The target was a HEPN domain-containing protein from a Candidatus Bathyarchaeota archaeon.

Target sequence: MNNYGKARDRLKMSVEDFRRGITRYLEGDYSDAVFRIQLSVEDACKSILSFLGIEFEKTHFPSVIIGKIISDKKMLKKLGLNKEQIKYLTLIISYASSLESQGSMPRYGWETEDRIIMPSEVYTANVARELLRSAIESLKNVIRFFNEFKGLSEDLSEVVEQLKKVVEDASGKIE

Starting minibinder sequence: HDERRRRRRIRKIAELIAAIIRLRRRTAKLIEKLIDEDDDFIDKMIDNPDKFASIIMKIMFEFLKELEKIIREIIEED

Structure prediction before any mutation:
């Protein structure tokens, strides 16, 4: 069963996390910026799953579930997705996988036997900028995905527009 | 051994991460281009996963060349 309330709420979380991530990036806190944009992309993917009525257990890899959906002809027919919607899902996960593959490193670093590689040592300005560029592309395709549906609820449409504004603003601020 | 060598290794790891991210983004842009140029690409991808894998393998080959270069730089510093 589709859960449009959860879809809206998760997309709202995505907007909030993205906005915070951009703030941290501009402040030079690159590891926290990466953590926030990772959450933003994760929440956007989960919003899509909720919108499509897909039940899922706790996961940090919702793009894998989306990938299984678009690889399954029976599921695609059941969901009634058109070619543009499938295109945008494909692109969403292609870009989102870069964020998801960072795992827990943005927050906790990498513990070795004697030392911890700190997040701030790995997530340089350059690494953070590359990840932010990927997140922006993923979220642009999230926006396009939702815009392919007629009759979105007013509440969900409003959050999609909020996401569009923060993504467009961020695009102008990174180079 | 010393902290300078440790920091150099971590810096190379960061460079590797950035290169991987850039290559993945180029892969996604290539996928978008292929979808836009071929109306049936999505259907072909779903109907024939081997064709999709072949496209991914070409992109991975370019990735492996870039990764090999970075790995050689790290090894040669040891």
């Amino acid at each position: 069963m589709n859960n449009y309330g959860k879809a809206r709420d998760r997309l709202k979380m995505s907007v909030e996390d993205f906005r915070r991530g951009i703030t941290r990036y501009l402040e030079g806190d690159y590891s926290d910026a990466v953590f926030r944009i990772q959450l933003s992309v994760e929440d956007a993917c989960k919003s899509i799953l909720s919108f499509l009525g897909i039940e899922f257990e706790k996961t940090h890899f919702p793009s894998v579930i989306i990938g299984k959906i678009i690889s399954d002809k029976k599921m695609l027919k059941k969901l009634g997705l058109n070619k543009e919607q499938i295109k945008y899902l494909t692109l969403i996960i292609s870009y989102a996988s870069s964020l998801e593959s960072q795992g827990s490193m943005p927050r906790y670093g990498w513990e070795t036997e004697d030392r911890i590689i700190m997040p701030s040592e790995v997530y340089t300005a350059n690494v953070a900028r590359e990840l932010l560029r990927s997140a922006i592309e993923s979220l642009k395709n999230v926006i396009r995905f939702f815009n392919e549906f007629k009759g979105l609820s007013e509440d969900l449409s409003e959050v999609v527009e909020q996401l569009k504004k923060v993504v467009e603003d961020a695009s102008g601020k990174i180079e | 051994h010393d902290e300078r060598r440790r920091r150099r290794r971590i810096r190379k790891i960061a460079e590797l991460i950035a290169a991987i991210i850039r290559l993945r983004r180029r892969t996604a842009k290539l996928i978008e281009k292929l979808i836009d140029e071929d109306d049936d690409f999505i259907d072909k991808m779903i109907d024939n996963p081997d064709k999709f894998a072949s496209i991914i393998m070409k992109i991975m080959f370019e990735f492996l060349k870039e990764l090999e270069k970075i790995i050689r730089e790290i090894i040669e510093e040891d």

All structures and binding effects were predicted by computer, and none was measured.

The first design made the binder swaps Ile21→Arg + Met45→Tyr. Ile21, on helix 1, had packed against target Glu130 and Leu131, while Met45, on helix 2, had grazed target Thr90. Against the parent sequence (the best design so far), this variant was predicted to lose heavily on affinity. No reliable pose emerged, so the contacts could not explain the loss.

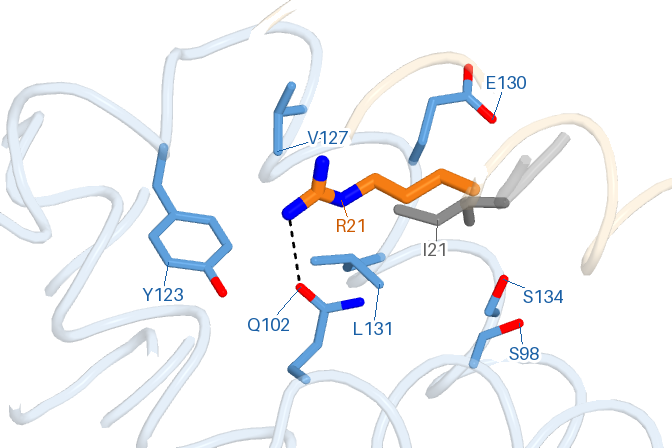
Ile21→Arg near target Val127, Glu130 and Leu131, with the old side chain gray, the new one orange and target residues blue. These views use one predicted model apiece and draw its polar contacts as dashes; the text counts only contacts that most of the models share.

Ile21→Phe + Arg25→Gln also replaced a helix 1 arginine that had salt-bridged target Glu130 and lain against Tyr95 and Arg133. The pair's predicted effect was to weaken binding greatly. Phe21 reached target Ser98, Gln102 and Leu131, but Gln25 only skimmed the surface. Losing the charge pair with Glu130 was a plausible cause.

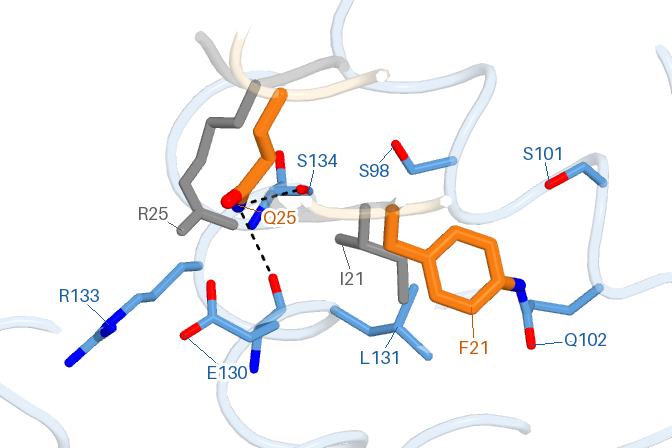
Ile21→Phe + Arg25→Gln, with target Gln102, Glu130, Leu131 and Arg133.

Next came Arg24→Glu + Ile35→Leu + Asp36→Asn + Glu77→Val. Arg24 had hydrogen-bonded to target Ser97 and Ser101, Ile35 and Asp36 had met target Lys87 through packing and a salt bridge respectively, and Glu77 had no lasting contact. The binder ended up binding about as well as before in the prediction, and the parent sequence stayed. Glu24 rested on target Ser98, Asn36 hydrogen-bonded to Lys87, Leu35 extended to Thr90 and Leu91, and Val77 remained free. Added packing may have offset the lost polar interactions.

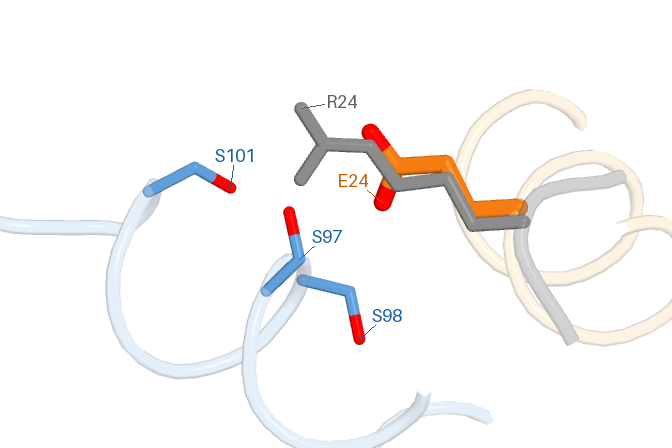
Arg24→Glu beside target Ser97, Ser98 and Ser101.

Ile21→Tyr + Arg22→Lys + Asp50→Glu + Leu64→Asp combined two helix 1 positions at target Glu130, where Arg22 had formed a salt bridge, with two helix 3 positions lacking steady contacts. This variant won on predicted affinity and became the parent sequence. The pose shifted: Tyr21 hydrogen-bonded to target Gln102 and packed on Val127 and Leu131, while Lys22 lay against Glu130 without the salt bridge. Glu50 made a backbone hydrogen bond with target Ser71, and Asp64 hydrogen-bonded to Ser97. Engaging helix 3 probably helped, as may the tyrosine hydroxyl that phenylalanine lacked, but no swap was isolated.

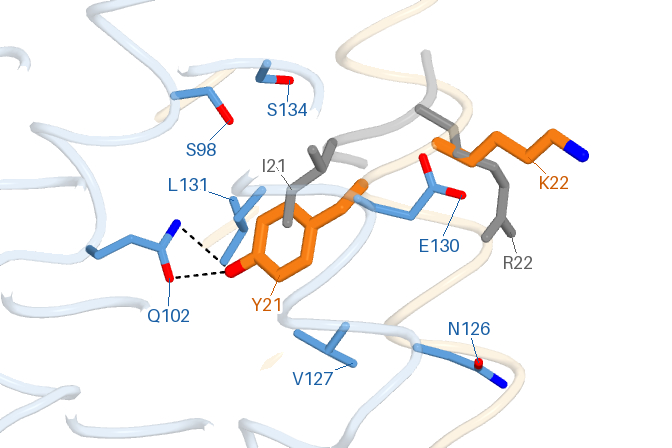
Ile21→Tyr + Arg22→Lys, with target Gln102, Val127, Glu130 and Leu131.

In Ala28→Tyr + Ile71→Leu, the helix 1 alanine had sat against target Ser94 and Tyr95, and the helix 3 isoleucine against target Trp110. Together the swaps weakened predicted binding. Both new residues kept those partners, but binder Ala14 lost target Thr124 and binder Tyr21 lost target Val127. A large ring at position 28 may have nudged helix 1 out of place.

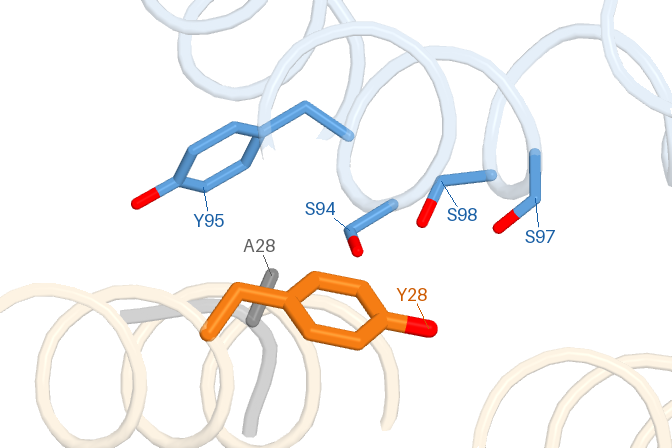
Ala28→Tyr beside target Ser94 and Tyr95.

As for Ile10→Lys + Ile35→Leu, Ile10 had no steady contact in the current pose, and Ile35 had touched only target Lys87. The binder was predicted to bind better, and this design became the parent sequence. Lys10 stayed clear of the target, while Leu35 again spanned target Lys87, Thr90 and Leu91. Branching farther from the backbone than isoleucine, leucine seemed to cover this patch better, although it was never tested alone and had earlier been part of a tie.

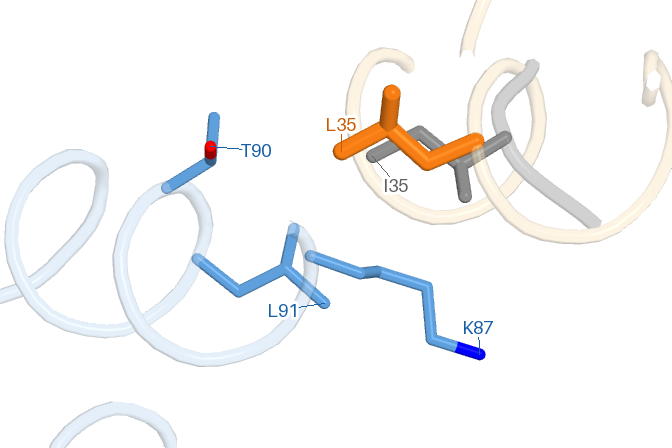
Ile35→Leu with target Lys87, Thr90 and Leu91.

Met45→Arg + Glu68→Met replaced residues that had rested on target Thr90 and Trp110, respectively. The variant lost to the parent sequence on computed affinity. Met68, on helix 3, added target Ser101 and Gln102, but Arg45 made no stable contact and binder Leu35 also left Thr90. Disturbed nonpolar packing around that threonine may have outweighed the gain.

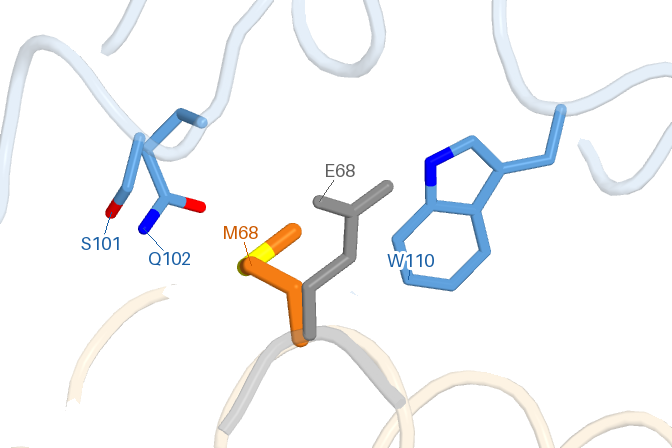
Glu68→Met with target Ser101, Gln102 and Trp110.

Arg24→Val + Arg25→Ala + Leu35→Phe + Met57→Ile changed both the arginine bonded to the backbone of target Ser94 and the one paired with Glu130. Leu35 had covered target Lys87, Thr90 and Leu91, and Met57, on helix 3, had covered target Gly67, Ile70 and Ile93. Modelled binding weakened sharply. Phe35 and Ile57 kept their partners, but Val24 and Ala25 scarcely reached the target, and binder Asp36 lost its salt bridge to target Lys87. A second large loss without Arg25 suggested that its reach and charge mattered.

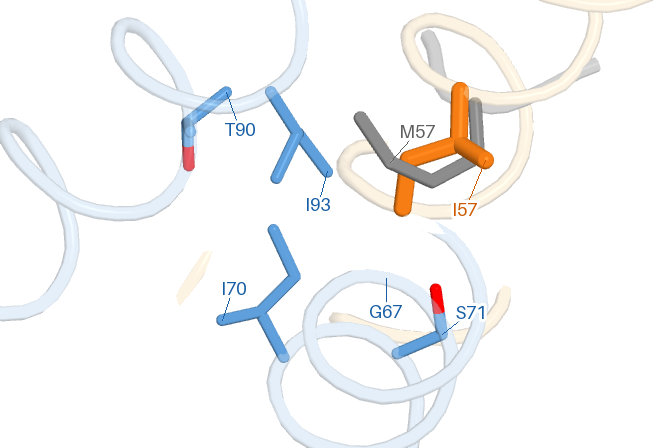
Met57→Ile with target Gly67, Ile70 and Ile93.

The next design was Ala14→Gly + Lys22→Leu + Arg24→Lys + Ile56→Thr. Ala14 had contacted target Thr124, Lys22 had met Glu130, Arg24 had engaged Ser94 and Ser98, and Ile56 had no regular partner. The binder ended up with worse predicted binding. Leu22 stayed on target Glu130 and Lys24 hydrogen-bonded to Ser97, while Gly14 and Thr56 made only glancing contacts. Glycine may have cost both packing and helix stability.

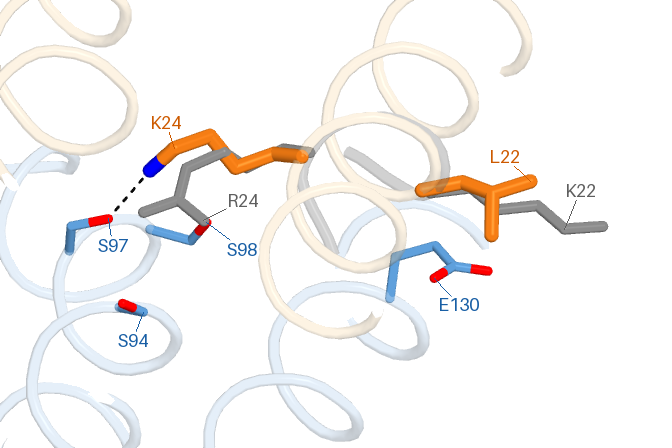
Lys22→Leu + Arg24→Lys, with target Ser94, Ser97, Ser98 and Glu130.

Ala28→Tyr + Met45→Arg altered the alanine facing target Ser94 and Tyr95 and the methionine on target Thr90. Against the parent sequence, the variant lost by a wide margin on predicted affinity. Tyr28 kept the alanine's partners, Arg45 again disengaged, and binder Leu35 lost target Thr90 and Leu91. With position 35 lying between the two swaps, their disturbances may have compounded.

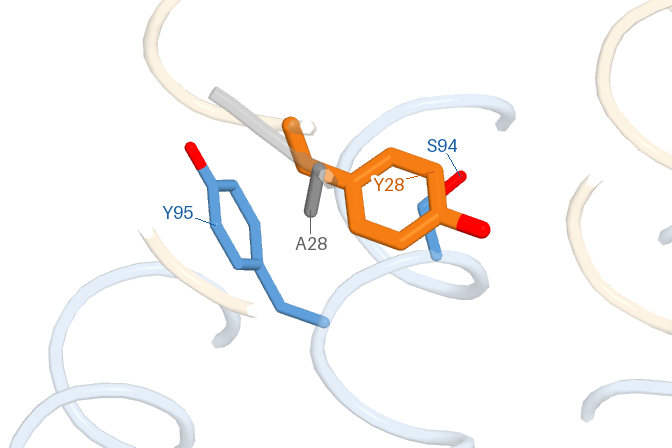
Ala28→Tyr against target Ser94 and Tyr95.

Leu35→Tyr + Phe61→Lys + Arg72→Asn + Ile75→Val changed the leucine on the target's Thr90 patch and three helix 3 residues. Phe61 had packed on target Val64 and Ser97, Arg72 on Trp110, and Ile75 on Ile117 and Val122. The computed effect was much weaker binding. Tyr35 added a hydrogen bond to target Thr90, Asn72 kept Trp110, and Val75 traded Val122 for Thr112. Lys61 lost contact altogether, making the exchange of a hydrophobic ring for a charge a likely contributor.

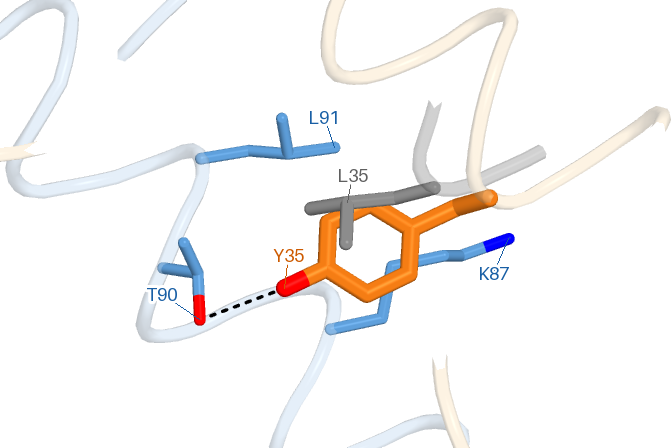
Leu35→Tyr with target Lys87, Thr90 and Leu91.

In Lys29→Phe + Pro49→Ala + Phe61→Gln + Ile71→Leu, Lys29 had brushed target Tyr95 and Glu137, and Pro49, at the start of helix 3, had nestled against target Ser71, Lys73 and Leu76. Phe61 had covered target Val64 and Ser97, and Ile71 had met Trp110. The binder was expected to bind far worse. Phe29 made a backbone hydrogen bond to target Tyr95 and Leu71 added Met105, but Ala49 kept only Ser71 and Gln61 held nothing. Position 61 again seemed unsuited to a polar residue, and losing proline's packing may have added to the cost.

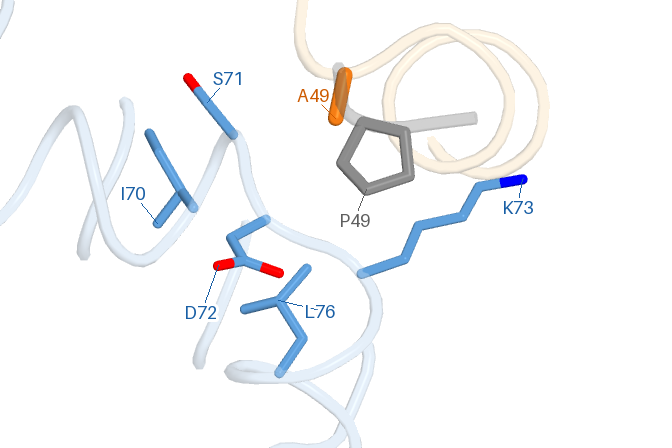
Pro49→Ala with target Ser71, Lys73 and Leu76.

Asp39→Glu + Leu67→Gln changed residues on helices 2 and 3 that had no steady target contact. The variant lost on modelled affinity. Glu39 gained a salt bridge to target Lys83 and Gln67 stayed unengaged, while binder Asp64 let go of target Ser97. The cause was unclear, though Leu67 may have supported the binder's own fold.

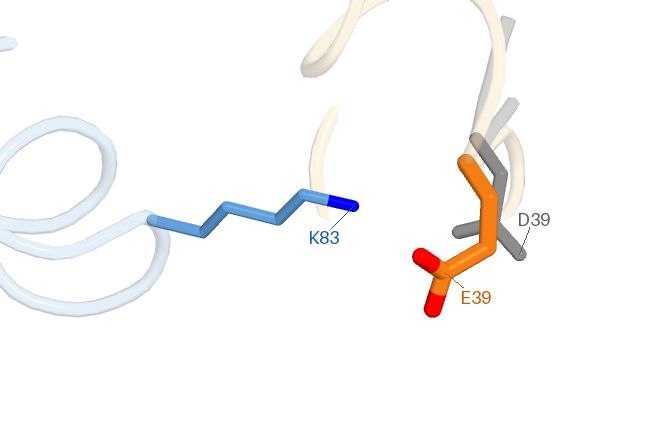
Asp39→Glu beside target Lys83.

Leu35→His + Ile42→Phe replaced the leucine spanning target Lys87, Thr90 and Leu91 and a helix 2 isoleucine lying against target Lys83 and Lys87. These swaps greatly weakened predicted binding. His35 kept only Lys87, Phe42 found no partner, and binder Met45 and Ile46 lost target Thr90 and Ile86, respectively. Rigid rings apparently fitted here less well than aliphatic side chains.

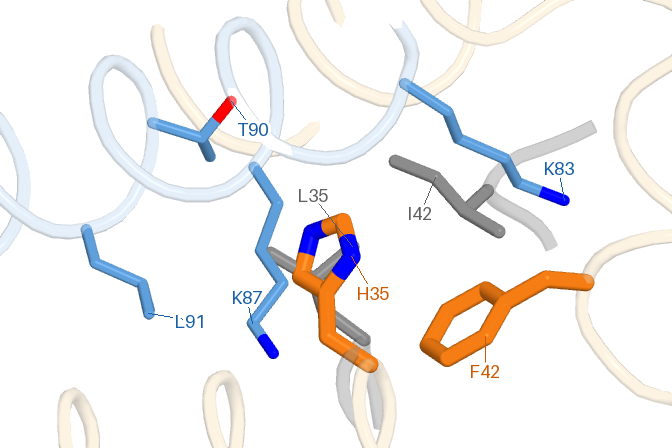
Leu35→His + Ile42→Phe, with target Lys83, Lys87, Thr90 and Leu91.

As for Met45→Arg + Ala53→Asn, the methionine had touched target Thr90 and the helix 3 alanine had grazed target Ile70 and Ser71. The binder came out worse in predicted binding. Asn53 hydrogen-bonded to the backbone of Ile70, but Arg45 again made no contact, and binder Ile42 and Ile46 left target Lys83. Arginine probably unsettled helix 2 on this lysine-rich surface.

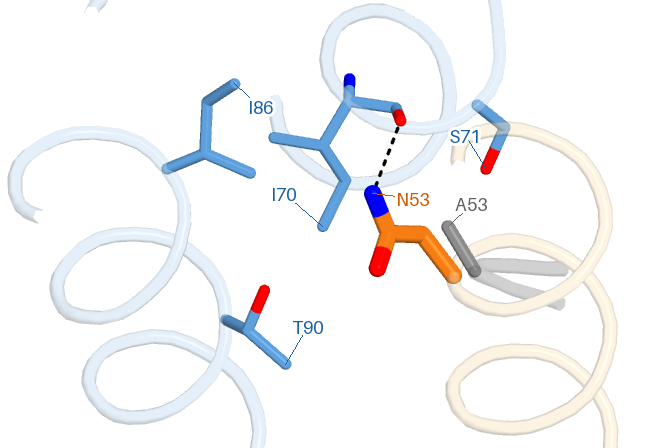
Ala53→Asn with target Ile70 and Ser71.

Asp47→Asn + Ile75→Gly changed a helix 2 residue with a backbone hydrogen bond to target Lys73, and the isoleucine on target Ile117 and Val122. This variant trailed the parent sequence on computed affinity. Asn47 preserved the bond, while Gly75 exchanged its packing for a backbone hydrogen bond to target Arg115. That bond probably could not replace the hydrophobic contact.

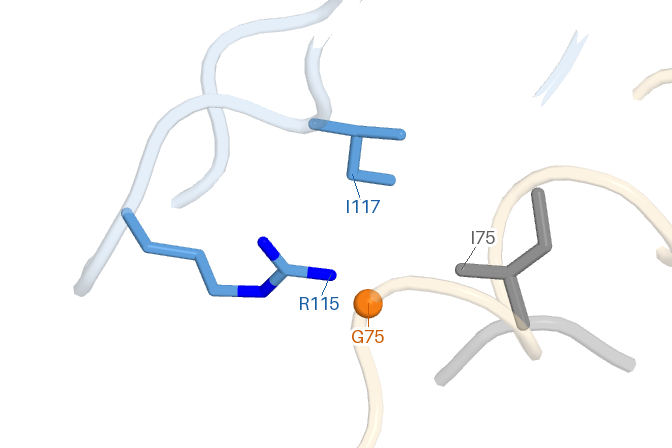
Ile75→Gly near target Arg115 and Ile117, with the old binder laid onto the new pose.

In Ile17→Leu + Ala53→Asn + Met57→Gln + Asp64→Ala, Ile17 had packed on target Val127, Ala53 had skimmed Ile70 and Ser71, Met57 had covered Gly67, Ile70 and Ile93, and Asp64 had engaged Ser97 and Ser101. The predicted effect was to weaken binding. Asn53 again bonded to the backbone of target Ile70, but Leu17 and Gln57 retained only faint contacts and Ala64 none. The loss was probably shared among these sites.

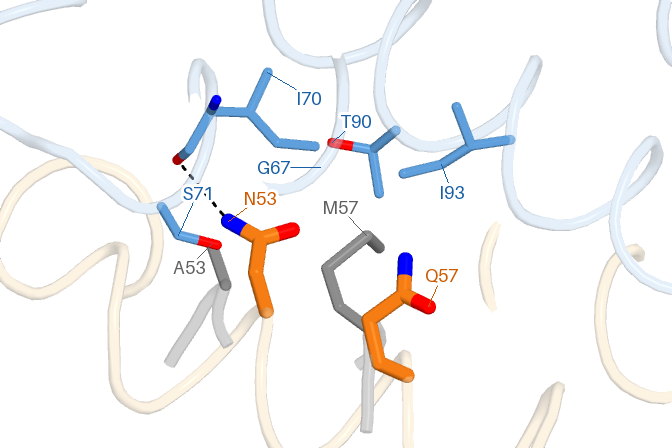
Ala53→Asn + Met57→Gln, with target Gly67, Ile70, Ser71 and Ile93.

The best design carried Ile10→Lys + Ile21→Tyr + Arg22→Lys + Ile35→Leu + Asp50→Glu + Leu64→Asp. It was predicted to bind far better than the starting binder, with a confidently modelled interface.

Final sequence: HDERRRRRRKRKIAELIAAIYKLRRRTAKLIEKLLDEDDDFIDKMIDNPEKFASIIMKIMFEFDKELEKIIREIIEED

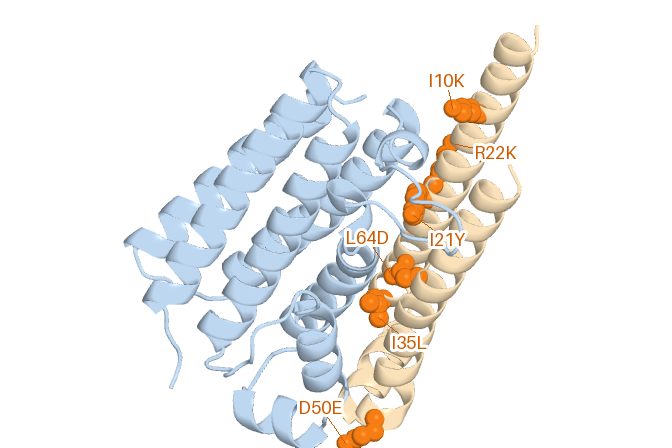
The whole final complex, with the target pale blue, the binder pale orange and side chains that differ from the start as orange spheres.

The predictions favored a binder that engaged this target with all three helices, although every swap was tested alongside others, so each preference remains an inference. On helix 1, they favored Tyr21 between target Gln102 and Leu131, Arg25 paired with target Glu130, small residues at 14 and 28 (alanine in both), and Leu35 across target Lys87, Thr90 and Leu91. On helix 2, they favored nonpolar Ile42 and Met45 along the target's Lys83 to Thr90 stretch, with acidic Asp36 and Asp43 pairing with its lysines. On helix 3, they favored Pro49 and Glu50 near target Ser71 and Lys73, polar Asp64 at target Ser97, and hydrophobic Met57, Phe61, Ile71 and Ile75 on target Ile70, Val64, Trp110 and Ile117, respectively.

The predictions argued against removing Arg25, placing rings at binder positions 28, 35 or 42, arginine at 45, polar residues at 57 or 61, and glycine at 14 or 75. New hydrogen bonds and salt bridges did not rescue predicted affinity in designs that gave up this packing.